Target: antitoxin Xre/MbcA/ParS-like toxin-binding domain-containing protein, from Pseudomonadota.

Target sequence: MSASNASPEQLLLRTQKVMNALDDWGLTGEQILAVLDFPSTERSRHLARYRKDTPFPDDEKVICRVTFLLGIIDALRTTYPRNLQMGARWMAEPHIRLKNRCPLQAMLEDGEQGVVAVLSELDCAYAWELSGSKIN

Starting minibinder: QVSREELQRMLRRLFQVYRKFVLEASGGSVEAFLAARAVFRSLVRELVILFSANGSDPDFKRMYKKFRRQLKRYYRRLFRRFRRRRRRR

Here is the predicted structure of the unmutated complex.
């Protein structure tokens, strides 16, 4: 019930933010449904409403994925604040600790474990980028 | 600008936050884990700023290199604990 304190406007803004990021990463409608852990009854043609005026459903699985994805979005923005292309490149390039897959592939193939692994590696990248310019 | 004593105090504070973070990771609550993560990330940023103020001091450089290595280990250990707790049969 942690999301119960969020206003409808906040829930909609979070929904729009996640949808914008998933679209920017080039995911198809089916891939978006998978990454968000939507039930099999949901159809990709219905995703448009989440870009406009409808918050994501109050489903425990979807809420969990949205929460992790917001963390990834924030970590990308804070790790590469002045170079948006670096954040996009990070999401598209293979990483050794993700079994030589790009973050998008890891999230699609490994479900929640993949999403959390991506966040973990991104926090490591954040710590390294934040601290790297101070040593030399 | 920043005293060695103040920097050591902030490092001890980071370790205390890290210990709380370990507990949240072991509990498996997504909300609690990510809230603790946010606190930890904020404190890391403060420490980097403090280190930057004294970047030319050899003692601070040595402490900073240790701090950087520790950060990656902290993140990976915390997430490993959390993922283990979240993994199901």
């Amino acid at each position: 019930m942690s999301a119960s304190n969020a206003s409808p406007e906040q829930l909609l803004l979070r929904t729009q933010k996640v949808m914008n990021a998933l679209d920017d990463w080039g995911l198809t409608g089916e891939q978006i449904l998978a990454v968000l852990d939507f039930p099999s009854t949901e159809r990709s043609r219905h995703l448009a409403r989440y870009r406009k005026d409808t918050p994501f459903p109050d489903d425990e699985k979807v809420i969990c994925r949205v929460t992790f994805l917001l963390g990834i979005i924030d970590a990308l923005r804070t790790t590469y604040p002045r170079n948006l292309q670096m954040g996009a490149r990070w999401m598209a390039e293979p990483h050794i600790r993700l079994k030589n897959r790009c973050p998008l592939q890891a999230m699609l193939e490994d479900g929640e474990q993949g999403v959390v692994a991506v966040l973990s590696e991104l926090d490591c990248a954040y710590a390294w980028e934040l601290s790297g310019s101070k040593i030399n | 600008q920043v005293s060695r004593e103040e920097l050591q105090r902030m490092l001890r504070r980071l370790f205390q936050v890290y210990r709380k973070f370990v507990l949240e990771a072991s509990g498996g609550s997504v909300e609690a884990f990510l809230a603790a993560r946010a606190v930890f990330r904020s404190l890391v940023r403060e420490l980097v700023i403090l280190f930057s103020a004294n970047g030319s001091d050899p003692d601070f450089k040595r402490m900073y290199k240790k701090f950087r290595r520790q950060l990656k280990r902290y993140y990976r250990r915390l997430f490993r604990r959390f993922r283990r707790r979240r993994r199901r049969r």

All structures and outcomes here reflect how a prediction model sees the interface, and none was measured in a lab.

## Mutant 1

R86Y makes the binder far less likely to bind than the starting design, by the model. R86, near the end of binder helix 3, forms a salt bridge with target E112. Tyrosine has no charge to offer that carboxylate, which may be why the mutant cannot be placed reliably.

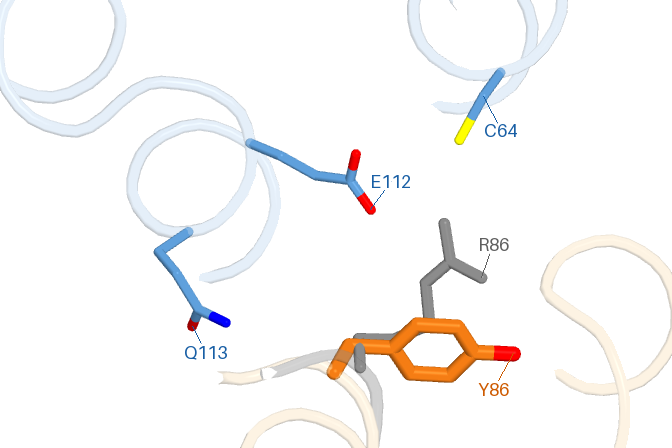
R86Y near target E112 and Q113, with the old side chain gray, the new one orange and target residues blue. Dashes in these pictures mark polar contacts in a single prediction; the description keeps to bonds found in a majority of the models.

## Mutant 2

R37I+R41G+Y75R scores far below the starting design. On binder helix 2, R37 and R41 both form salt bridges with target D123, and R41 hydrogen-bonds to target T78. Y75, on helix 3, also rests against D123. The model finds no dependable arrangement, plausibly because so much changes around one aspartate, but the mutations cannot be judged separately.

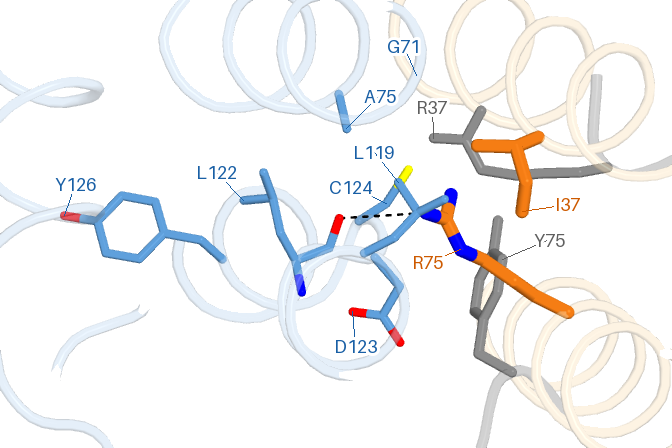
Y75R and R37I, with target L119, D123 and Y126.

## Mutant 3

With F82I, predicted affinity falls sharply. F82 on binder helix 3 lies against target F68 and V116, and its replacement leaves the docking uncertain. Isoleucine is hydrophobic too, so this patch probably needs the reach or flat face of the ring.

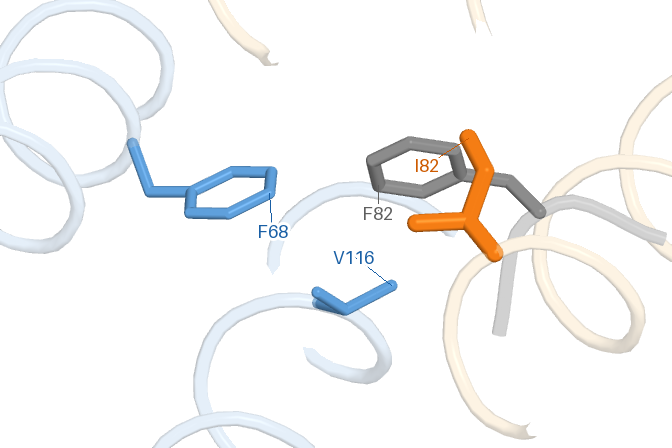
F82I beside target F68 and V116.

## Mutant 4

R41K leaves predicted affinity about level, so arginine stays. Lysine keeps the salt bridge to target D123 and the contact with target Y126, but drops the hydrogen bond to T78. That suggests the positive charge matters more here than the extra bond.

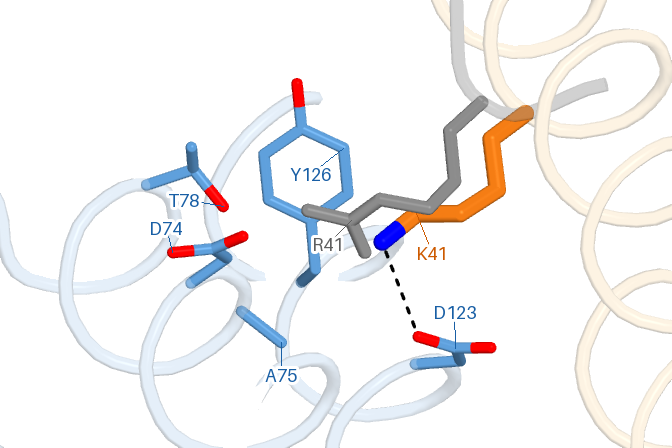
R41K among target T78, D123 and Y126.

## Mutant 5

R86Q comes out far behind the starting design in the prediction. The neutral glutamine only grazes target E112 and Q113, and the salt bridge is gone. Binder R45, V48 and Y75 also lose contacts farther away. Together with the tyrosine result, this suggests that position 86 needs to pair with E112.

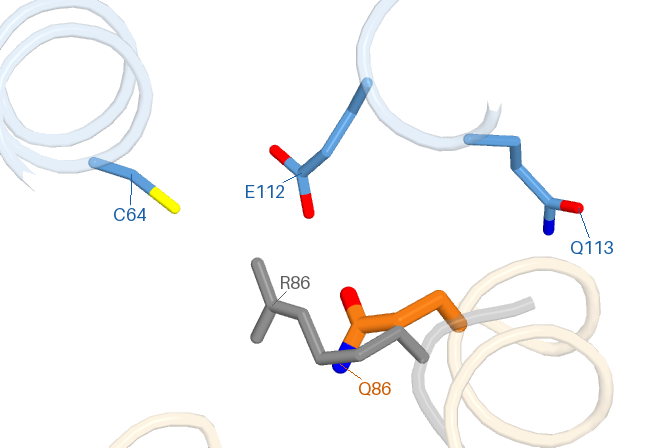
R86Q with target E112 and Q113.

## Mutant 6

R45E scores about the same as the starting design and is not kept. On binder helix 2, the arginine leans on target L130 without a salt bridge. Glutamate preserves that contact and adds a hydrogen bond to target Y126, so charge seems to matter little here.

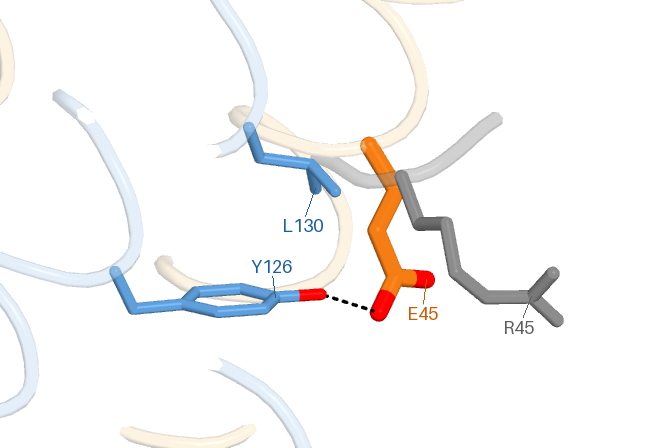
R45E next to target Y126 and L130.

## Mutant 7

For E31K+R37A+R68E, predicted affinity decreases steeply. Binder E31 originally touches target S2, R37 pairs with target D123, and R68 on helix 3 hydrogen-bonds to target S131 and the W128 backbone. The mutant has no trustworthy placement. Losing either arginine could account for that, and neither is isolated here.

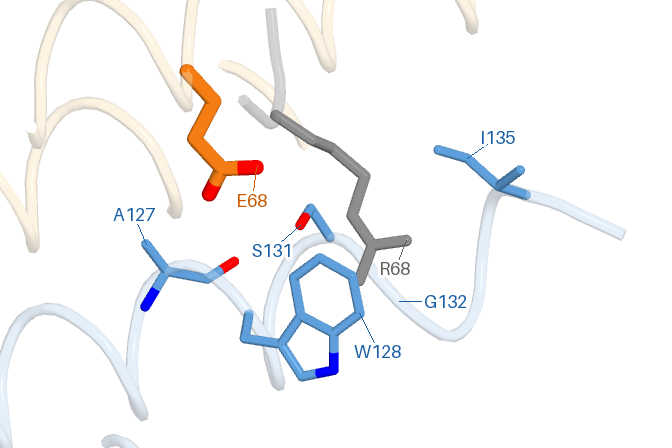
R68E laid onto the earlier design's pose, near target W128, S131 and I135.

## Mutant 8

F79I increases predicted affinity and becomes the best design so far. On binder helix 3, phenylalanine touches target V116, L119, S120 and D123, while isoleucine touches only V116 and S120.

Helix 2 gains ground, though: binder F33 now meets target F68 and L119, and binder R37 hydrogen-bonds to the target's G71 backbone. The smaller side chain may let that helix settle better, outweighing contacts lost at binder L34, L71 and K72.

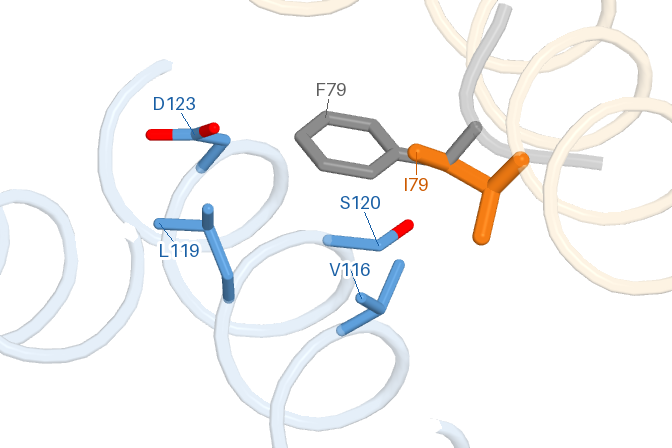
F79I with target V116, L119, S120 and D123.

## Mutant 9

V30K+Y75Q+F82M scores far below the F79I design, with no reliable docking. Binder V30, on helix 2, and F82 both cover target F68, while binder Y75 now hydrogen-bonds to target D123. A charge beside F68, or the loss of either aromatic ring, could be responsible.

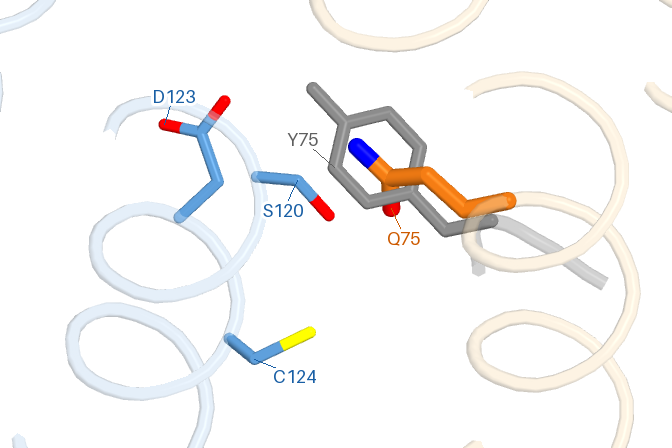
Y75Q laid onto the earlier design's pose, with target S120, D123 and C124.

## Mutant 10

E31D+I79V+R87W comes out about even with the best design so far in the prediction, and is set aside. Binder residue 31 only brushes target M1 either way, and V79 keeps target S120 but loses V116. At the end of helix 3, W87 trades arginine's hydrogen bond to target Q113 for one to E112, and reaches V116. Gains and losses may cancel.

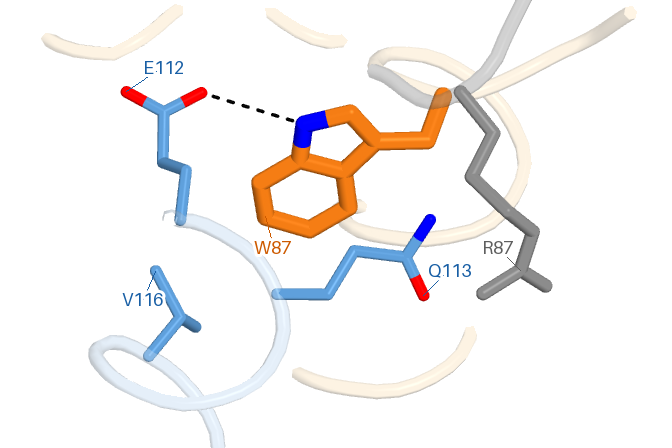
R87W with target E112, Q113 and V116.

## Mutant 11

After F51R, the binder is much less likely to bind, by the model. F51 on helix 2 has only a glancing contact with target I135. Arginine finds no lasting partner, and the binder docks differently. So slight a contact does not explain so large an effect.

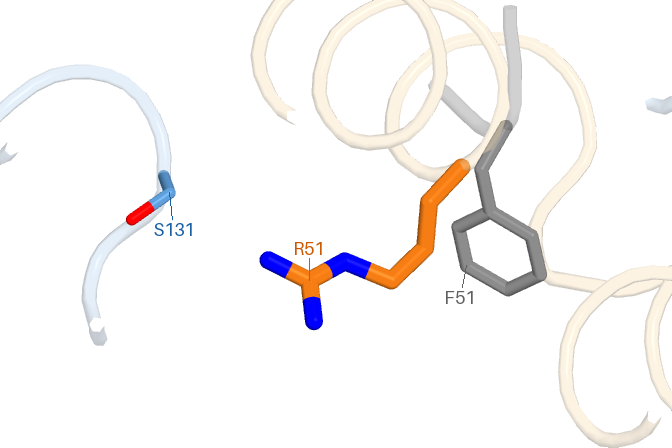
F51R near target S131, with the old binder laid onto the new pose.

## Mutant 12

K72I+R76S+R87G leaves predicted affinity roughly unchanged and is not carried forward. All sit on binder helix 3. I72 gives up lysine's contacts with target C124 and A127 and just skims W128. S76 loses the salt bridge to target E121, but also a possible repulsion from target R97, and G87 lets go of target Q113. The binder shifts, and its E31 pairs with target R14, which may compensate.

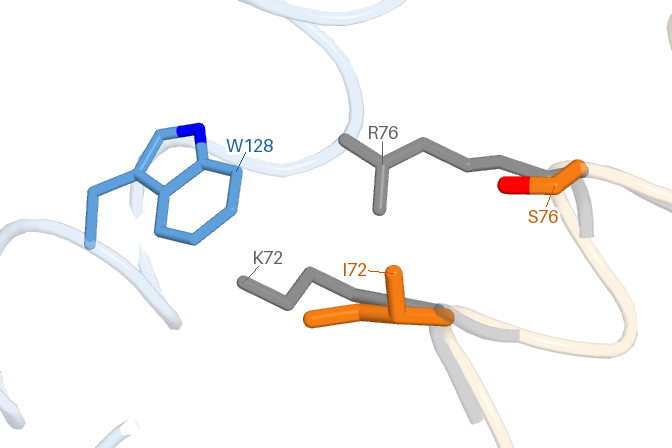
R76S and K72I near target W128, with the old binder laid onto the new pose.

## Mutant 13

With V30I+K72I+R83K, predicted affinity rises over the F79I design, and this mutant takes over as the best design so far. Binder I30 keeps target F68 and extends to C64, while I72 rests on target A127. K83, on helix 3, loses some of arginine's hydrogen bonding to target Q113 but keeps a backbone bond and its contacts with Q113 and V116. Better hydrophobic coverage is a plausible reason, though no single mutation can take the credit.

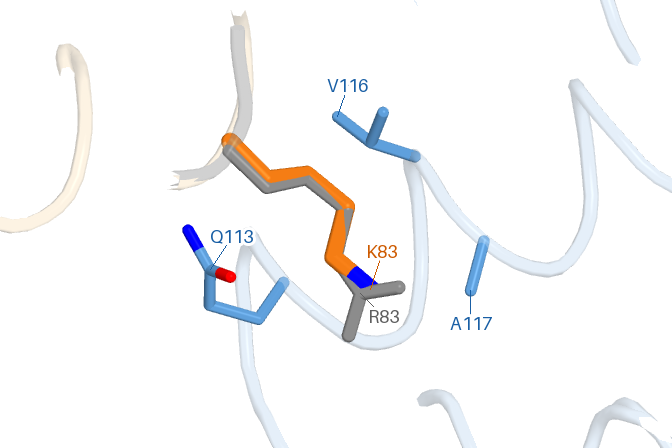
R83K with target Q113, V116 and A117.

## Mutant 14

F51M+K65F+R86K comes out far behind the new best design in the prediction. Binder F51 and K65 (helix 3) both touch target I135, with K65 hydrogen-bonding to its backbone, and neither replacement holds on. K86 still meets target E112 but forms no salt bridge, and binder R85 supplies one instead. The trouble could lie at either end of the interface.

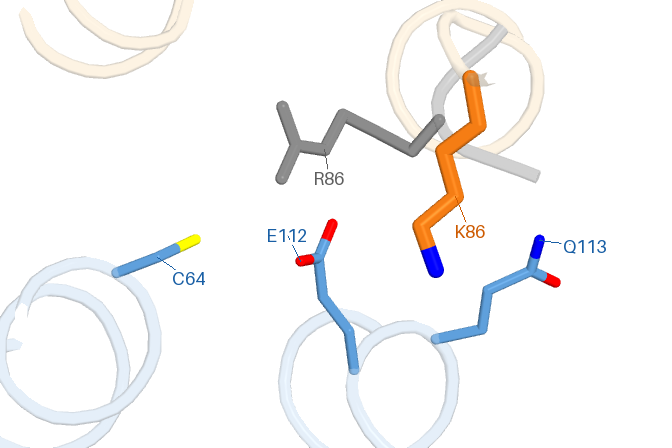
R86K near target E112 and Q113.

## Mutant 15

R37E makes predicted affinity fall far below that of the best design so far. Binder R37 hydrogen-bonds to the target's G71 backbone, lies against L119 and pairs with D123. Glutamate would bring negative charge up to that aspartate, and the model cannot settle on a placement. This mutation isolates position 37 and fits the earlier results with isoleucine and alanine: all remove the positive charge.

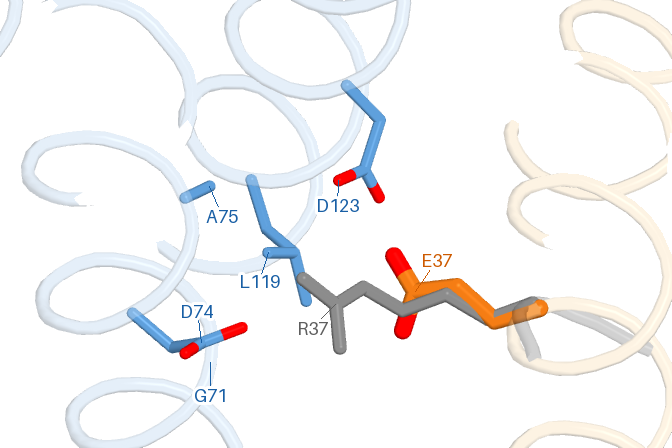
R37E laid onto the earlier design's pose, with target G71, L119 and D123.

## Mutant 16

E31P+I72L+F82Y scores below the best design so far. Binder residue 31 has no stable contact before or after, although proline could strain helix 2. L72 touches target C124 instead of A127, and Y82 keeps target F68 and V116 while adding a hydroxyl to that nonpolar patch. Salt bridges from binder R41 to target D74 and binder R76 to target E121 disappear, but which mutation causes this is unclear.

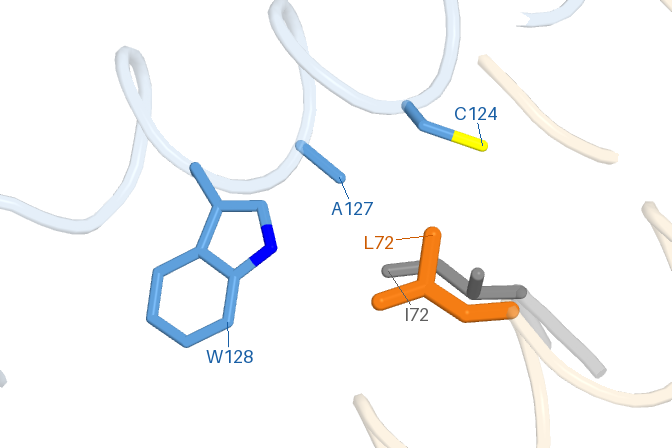
I72L with target C124, A127 and W128.

## Mutant 17

I79H decreases predicted affinity, so isoleucine stays. Histidine keeps target V116 and S120 and adds A117, but binder R37 loses target G71 and binder R45 loses target L130. As with the original phenylalanine, a ring here may keep helix 2 from seating as well.

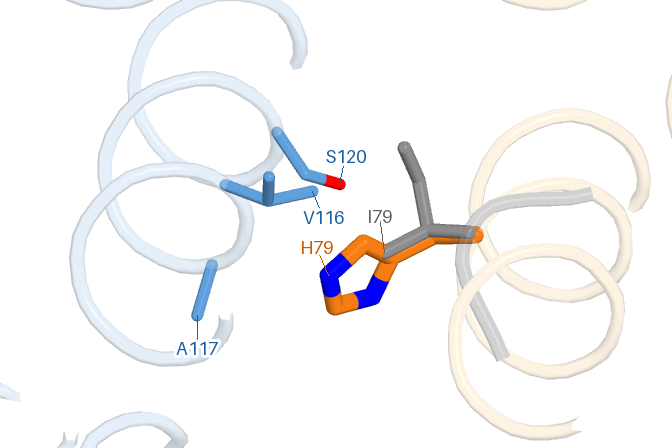
I79H against target V116, A117 and S120.

## Mutant 18

E31F is far less likely to bind than the best design so far, by the model. The glutamate has no lasting target contact, and phenylalanine merely brushes target S2. Yet the binder shifts: its R4 and Q8 reach target S131, while its R37, R41 and V44 lose target G71, D74 and Y126, respectively. The local contacts do not explain the move.

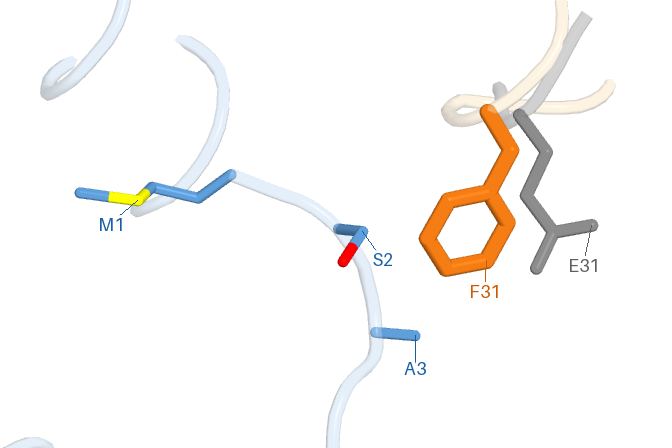
E31F near target M1, S2 and A3.

## What the predictions favor

The best design overall is mutant 13, carrying V30I+K72I+F79I+R83K. It scores far above the starting design, with a confidently modelled interface.

Final sequence: QVSREELQRMLRRLFQVYRKFVLEASGGSIEAFLAARAVFRSLVRELVILFSANGSDPDFKRMYKKFRRQLIRYYRRLIRRFKRRRRRR

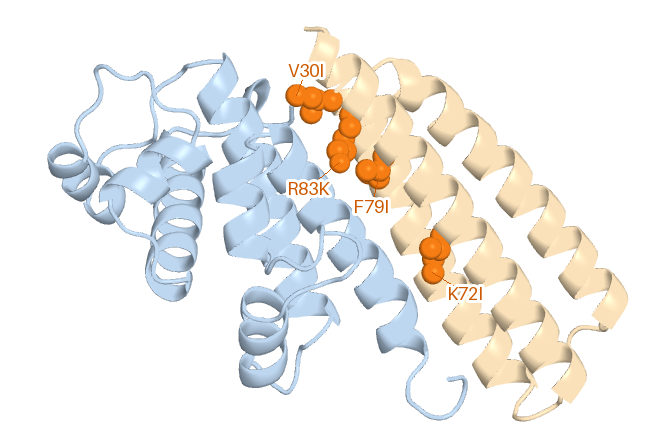
The final complex, with the target pale blue, the binder pale orange and side chains that differ from the start as orange spheres.

The predictions favor positive charge facing the target's acidic residues. Keep binder R37 opposite target D123 and binder R86 opposite target E112, since every mutant that changes either scores far lower. Position 41 also pairs with D123, and accepts lysine as well as arginine.

Around target F68 and V116, they favor a fitted hydrophobic surface: phenylalanine at binder position 82 and a compact, branched side chain at 79, where isoleucine beats phenylalanine and histidine. I30, I72 and K83 are supported only as a set.

Binder Y75 holds target D123, while F51, Y64, K65 and R68 contact the target's tail around S131 and I135. These are reasonable to keep, although only F51 is tested alone. Position 45 tolerates charge reversal.

By the model, the things to avoid are an acid at 37, a neutral residue at 86, isoleucine at 82, a ring at 79, arginine at 51 and phenylalanine at 31. The last two show that even a position with little target contact can change the predicted pose.